# Substitutions in a nanobody modelled against a DUF5678 protein

The target was a DUF5678 domain-containing protein from Cyanophyceae, possibly a single domain of it: MNLSSIDGIDIDRITYLQQQEALFEQAKPNLLEQYLGEFVAFENAVLDHDRDERKLAERIYKKYGDRDILIKQVLLRNPKFFVHI

The starting nanobody, numbered sequentially along its chain, was: QVQLQESGGGLVEAGGSLRLSCLGSGLPSHFRSVGWFRQAPGKEREFVASIRLFSGSTNYADSVKGRFTISRDNAKNTVYLQMSSLKPEDTAVYYCAGLTYSFNPVWGQGTQVTVSS

All structures and binding changes were computational predictions, and none was confirmed by measurement.

## CDR1 and CDR2 at the target's helix and loop

The first step, S to A at position 29 in CDR1, left predicted binding about level with the starting design, which remained the reference. Alanine lay against target R54 as serine had, suggesting that the hydroxyl was dispensable. Binder F47 and P105 gained contacts with target S5 and L3, respectively, without a net benefit.

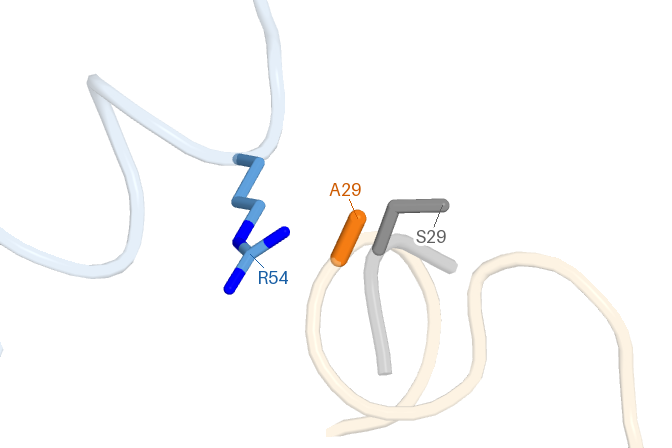
S to A at position 29 beside target R54, with the old side chain gray, the new one orange and target residues blue. Each close-up shows one of several predicted models, with close polar atoms joined by dashes; the text counts only contacts that most of the models share.

F to S at position 54 in CDR2 gave a poorer predicted binder. The ring had rested on target E58 and Y61, and the variant could not be placed reliably. Serine was probably too small and polar to cover that helical surface.

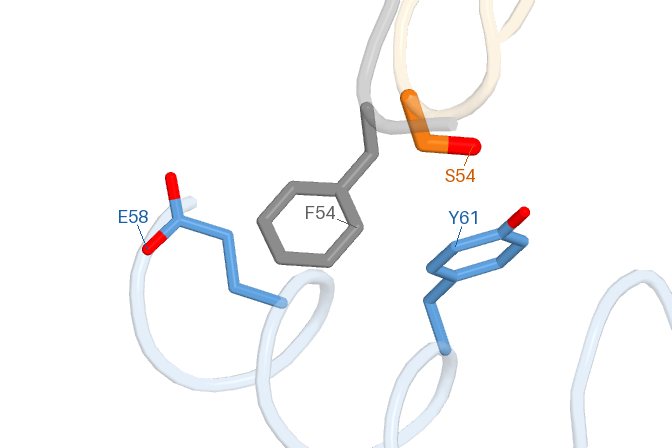
F to S at position 54, with target E58 and Y61.

The calculation disfavored S to M at position 55. This CDR2 serine had touched target Y61 and hydrogen-bonded to target D66. Methionine is longer and lacks a hydroxyl, which may explain why no dependable binding geometry emerged.

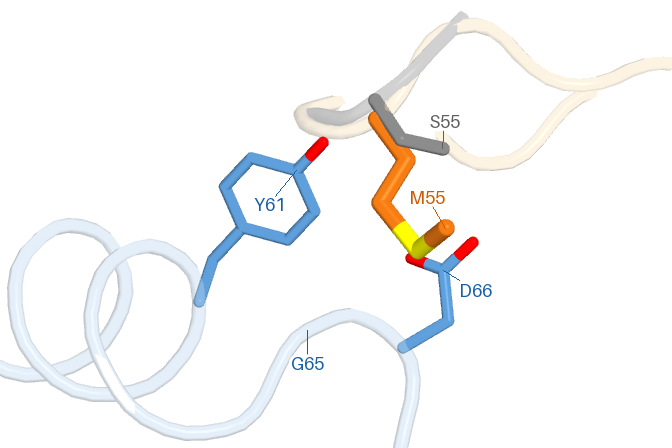
S to M at position 55, laid onto the earlier pose, with target Y61, G65 and D66.

P to S at position 28 in CDR1 scored about the same as the reference and was not retained. Proline's contact with target R54 disappeared, as did the salt bridge from binder R52 to target D66. Neither appeared essential.

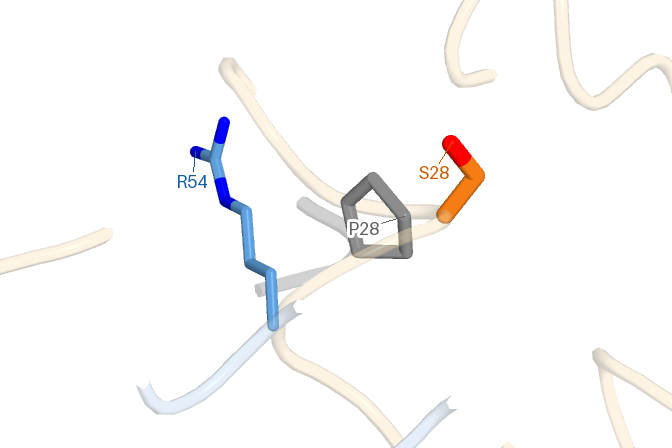
P to S at position 28, with target R54.

S to H at position 55 was expected to reduce affinity, and the model found no settled arrangement. Histidine can donate a hydrogen bond, so its shared outcome with methionine suggested that the site beside target Y61 and D66 needed a small side chain as well.

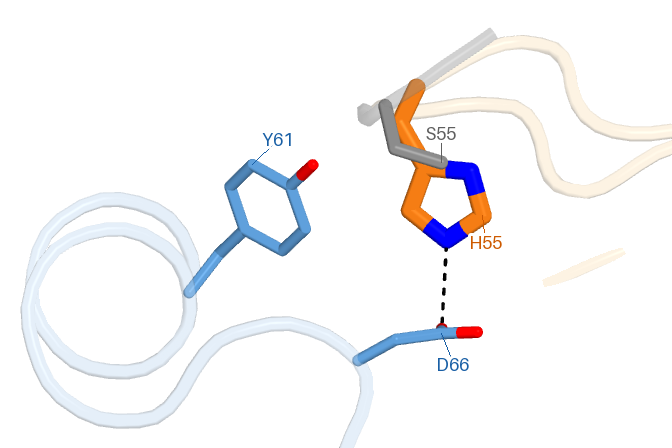
S to H at position 55, with target Y61 and D66.

## CDR3 and the flanking loops

S to F at position 102 in CDR3 scored below the reference. Serine had hydrogen-bonded to the backbone of I71, in a target strand. The variant's placement was uncertain, perhaps because a bulky ring obstructed this close approach.

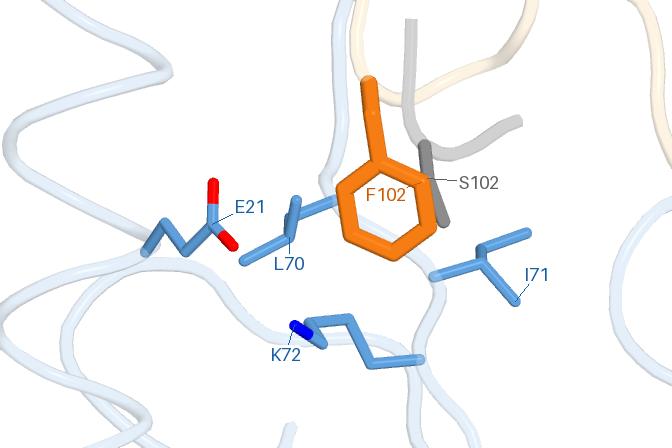
S to F at position 102, with target E21, L70, I71 and K72.

P to T at position 28 with S to L at position 33 made little predicted difference and was set aside. T28 only grazed target R54, and L33 traded serine's hydrogen bond to target D7 for a faint contact. Binder R52 lost its packing on target D7 and its salt bridge to target D66, while binder P105 settled against target I6.

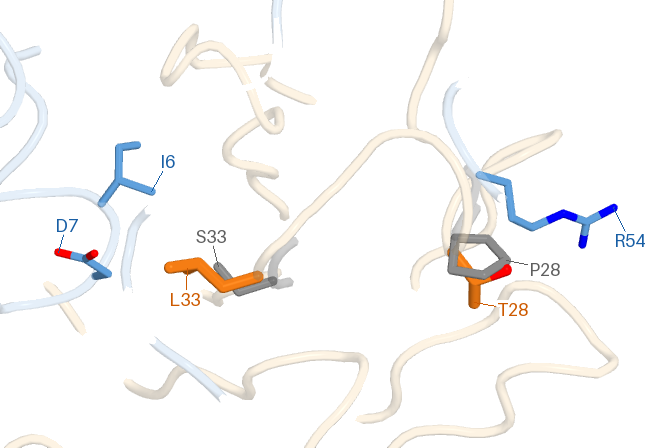
P to T at position 28 and S to L at position 33, with target I6, D7 and R54.

F to N at position 54 with F to D at position 103 was disfavored. Binder F103, in CDR3, had nestled among target I9, L17, D68 and L70, a largely hydrophobic site poorly suited to a carboxylate. The ring against target E58 and Y61 was also removed, so either substitution could have left the complex ill-defined.

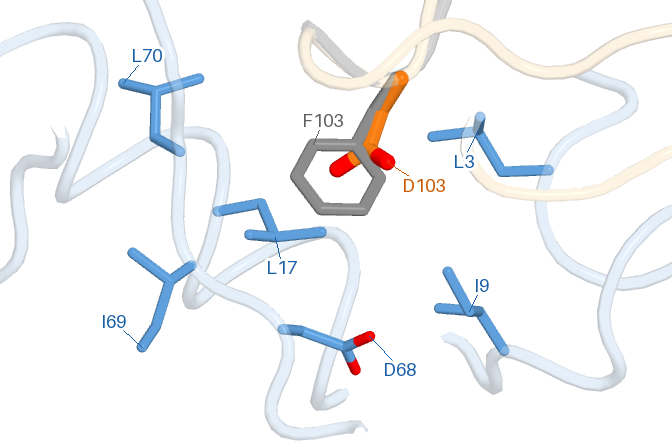
F to D at position 103, laid onto the earlier pose, with target L3, I9, L17, D68, I69 and L70.

R to P at position 32 with S to V at position 55 produced a poorer predicted binder. Proline could not reproduce the CDR1 arginine's salt bridges to target D7 and D68, nor valine the hydrogen bond to target D66. No reliable complex resulted, and the two effects were not separable.

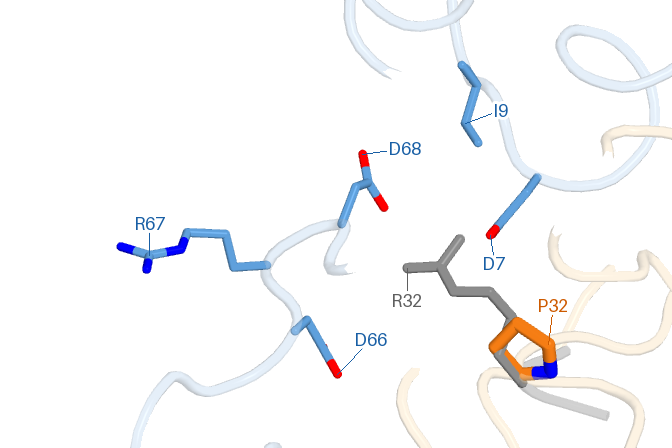
R to P at position 32, laid onto the earlier pose, with target D7, I9, D66, R67 and D68.

## The target's N-terminal segment and neighboring surfaces

L to Y at position 99 in CDR3 was roughly neutral in the calculation, and the reference was unchanged. Leucine had contacted target L3 and D7, whereas tyrosine lay on target I6, and binder W107 picked up target L3. That new packing may have offset lost CDR1 contacts with target E53 and R54 and the approach of binder R52 to the like-charged target R13.

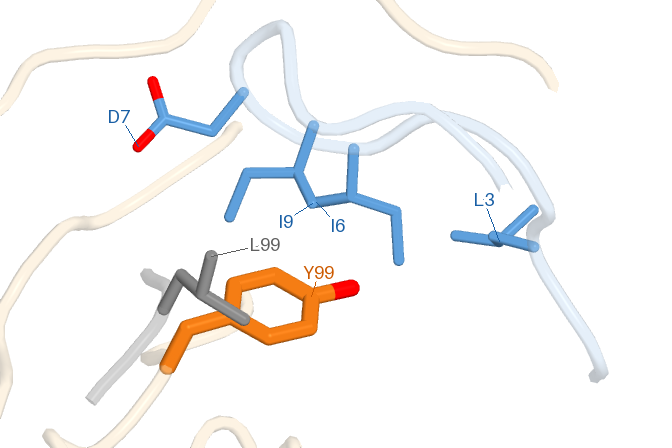
L to Y at position 99, with target L3, I6, D7 and I9.

P to R at position 105 in CDR3 was expected to enhance affinity greatly, and the variant became the reference. Proline had only brushed target I6. The binder now shifted, with arginine against the target's C-terminal I85, while binder R32 lost its salt bridge to target D7 and binder F37 and R52 lost packing on target I6 and D7, respectively. These contacts did not explain so large a gain, although a flexible, positive side chain plausibly suited the nearby acidic surface.

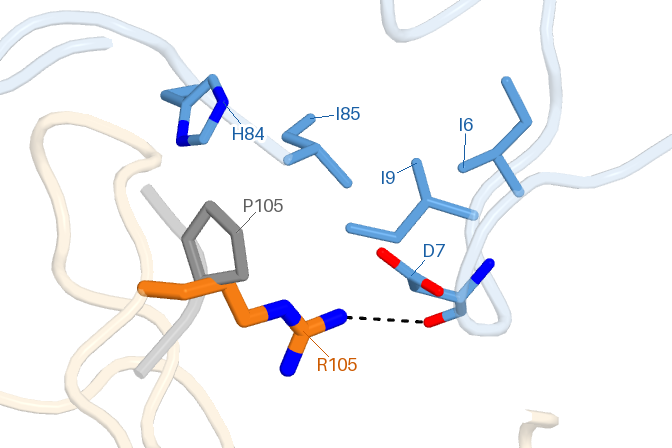
P to R at position 105, with target I6, D7, I9, H84 and I85.

S to R at position 50 with Y to Q at position 101 scored above that reference and replaced it. In CDR2, arginine reached the backbone of target D7 with a hydrogen bond, where serine had made no lasting contact. In CDR3, glutamine gave up target A57 but preserved the packing and backbone-to-backbone hydrogen bond with target I71. Binder R32 and F103 gained contacts with target R67 and I69, respectively, while binder R52 and S57 lost hydrogen bonds to target D66. Neither substitution could be credited alone.

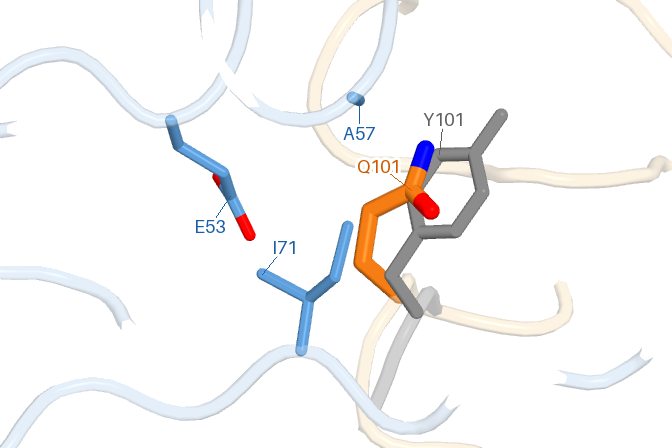
Y to Q at position 101, with target E53, A57 and I71.

The next step combined P to T at position 28, S to A at position 29, S to A at position 33 and F to L at position 54. It gave a better predicted binder, which became the reference. Positions 28 and 33 had no persistent target contact before or after, and A29 stayed on target R54. L54 covered target A57, E58 and Y61 as phenylalanine had, suggesting that hydrophobic bulk sufficed without a ring. Binder R50 gained a hydrogen bond to the backbone of target I6, and it and binder L99 packed against target D7. The source of the gain was not isolated.

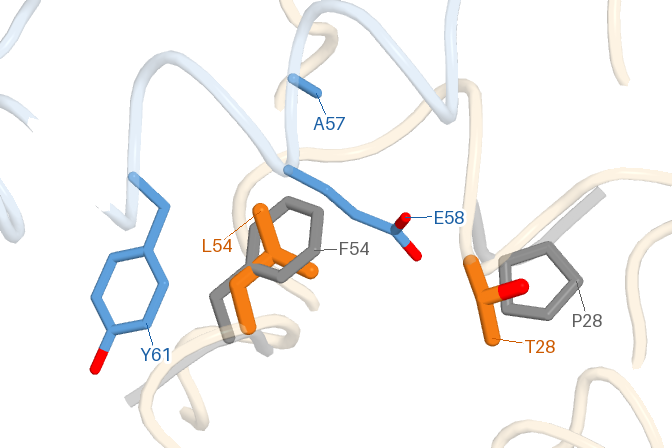
F to L at position 54 and P to T at position 28, with target A57, E58 and Y61.

## Charged contacts around the target's aspartates

The calculation strongly disfavored the combination of R to I at position 50, L to E at position 54, S to T at position 55 and R to L at position 105. In the reference, binder R105 by then hydrogen-bonded to target S4 and the backbone of N2, lay on I6 and formed a salt bridge with D7. The step removed both arginines from this segment and put a negative charge where leucine had met target E58. Any of these changes, or the added methyl beside target D66, could have contributed to the failure to find a stable placement.

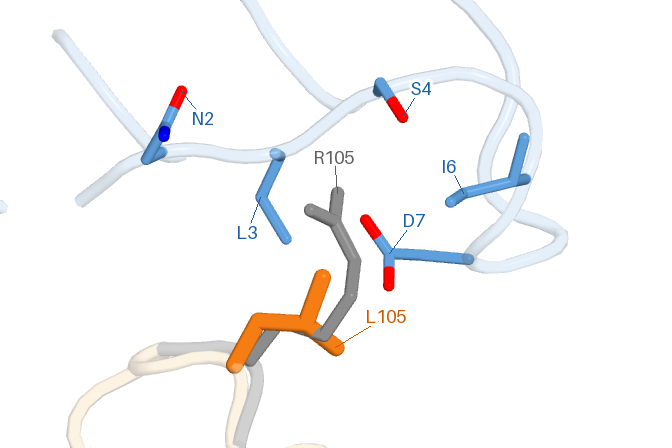
R to L at position 105, laid onto the earlier pose, with target N2, L3, S4, I6 and D7.

R to F at position 52 with S to R at position 57, both in CDR2, scored below the reference. F52 lost arginine's contact with target D66, while R57 formed a salt bridge to that residue, which serine had scarcely reached. Binder R50 moved its hydrogen bond from target I6 to D7, and binder L99 left target L3. The new ion pair apparently did not compensate for the lost packing.

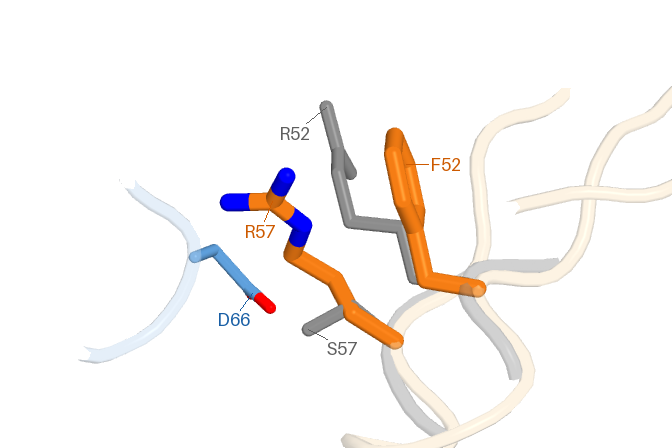
R to F at position 52 and S to R at position 57, with target D66.

## The CDR3 hydrophobic site and strand edge

A much poorer predicted binder came from combining R to N at position 32, L to F at position 54, S to T at position 55 and F to T at position 103. Binder F103 had contacted target M1, L3, I9, L17, D68, I69 and L70, a site that threonine was probably too small to fill. Asparagine also could not form the salt bridge to target D68. Phenylalanine had been accommodated at position 54 before, making it a less likely cause, but the model yielded no trustworthy complex to distinguish the effects.

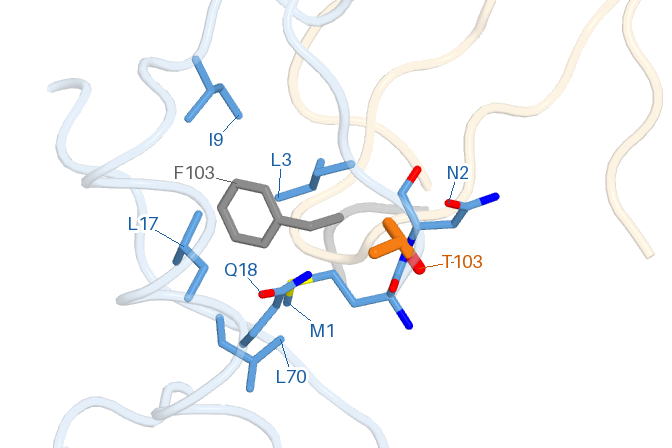
F to T at position 103, laid onto the earlier pose, with target M1, N2, L3, I9, L17, Q18 and L70.

H to G at position 30 with L to P at position 99 was expected to reduce affinity sharply. Glycine removed the CDR1 side chain that had hydrogen-bonded to target E53, and proline replaced the leucine on target L3 and D7. Both could also have altered loop shape, and the binding mode was unresolved.

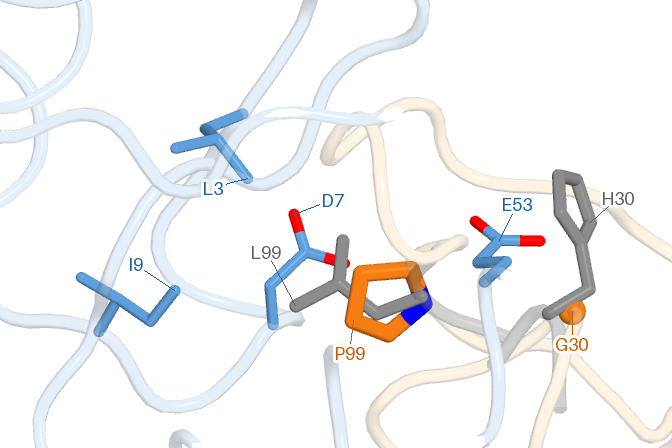
H to G at position 30 and L to P at position 99, laid onto the earlier pose, with target L3, D7, I9 and E53.

L to I at position 99 was disfavored. Isoleucine lost target L3 and D7 and only skimmed target I9, while binder F103 lost its own contact with that residue and binder R50 shifted its hydrogen bond to target D7. Since tyrosine had been tolerated in an earlier reference, branching next to the backbone seemed a likelier problem than size.

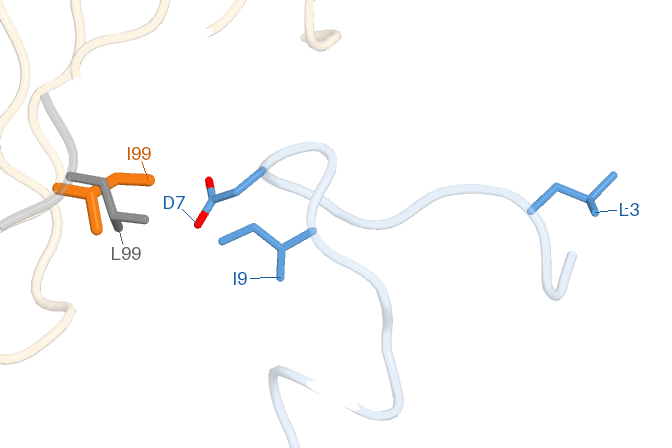
L to I at position 99, with target L3, D7 and I9.

Q to T at position 101 scored far below the reference, with no convincing bound arrangement. Glutamine had packed against target E53 and I71 while its backbone paired with I71. Tyrosine had also supported that pairing, so the shorter, branched threonine may have lacked the reach to pack alongside it.

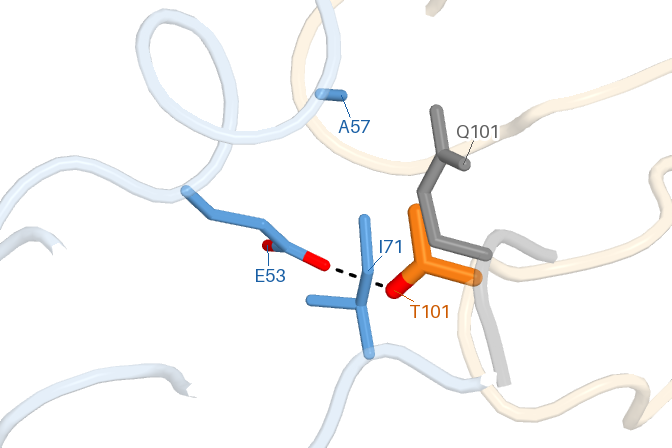
Q to T at position 101, with target E53, A57 and I71.

## Interface preferences of the target

The best design was the reference carrying T28, A29, A33, R50, L54, Q101 and R105. It was a far better predicted binder than the start, with a moderately confident modelled interface.

Its sequence was: QVQLQESGGGLVEAGGSLRLSCLGSGLTAHFRAVGWFRQAPGKEREFVARIRLLSGSTNYADSVKGRFTISRDNAKNTVYLQMSSLKPEDTAVYYCAGLTQSFNRVWGQGTQVTVSS

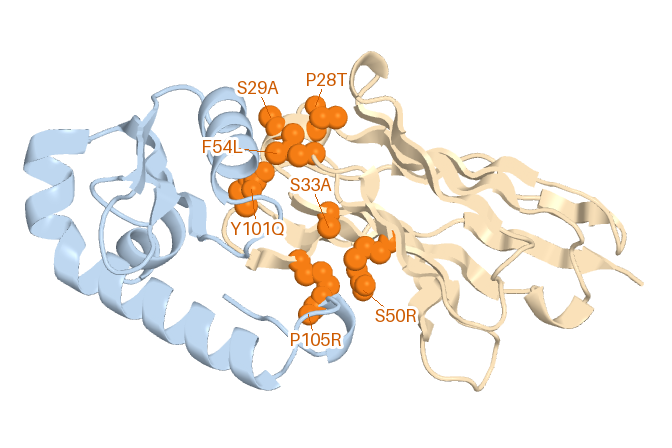
The final complex, with the target pale blue, the binder pale orange and side chains that differ from the start as orange spheres.

The predictions favored a CDR3 with a large hydrophobic residue at position 103, leucine at 99 against target L3 and D7, and backbone pairing with target I71 through a long residue at 101 and a small one at 102. Around the target's N-terminal segment and aspartates, they favored arginines. Binder R105 gave the only large gain traced to a single substitution, and the best design also placed R50 at target I6 and D7, R52 at D66 and R32 at D68. Against the target helix, the calculation preferred leucine or phenylalanine at binder position 54, beside a serine at 55 that hydrogen-bonded to target D66. Binder H30 supplied a hydrogen bond to target E53, while positions 28, 29 and 33 were tolerant.

The predictions argued against bulk at binder positions 55 and 102, serine at 54, isoleucine at 99 and threonine at 101. Small or charged residues at 103 and removal of the interface arginines were also disfavored, although these were tested only alongside other substitutions.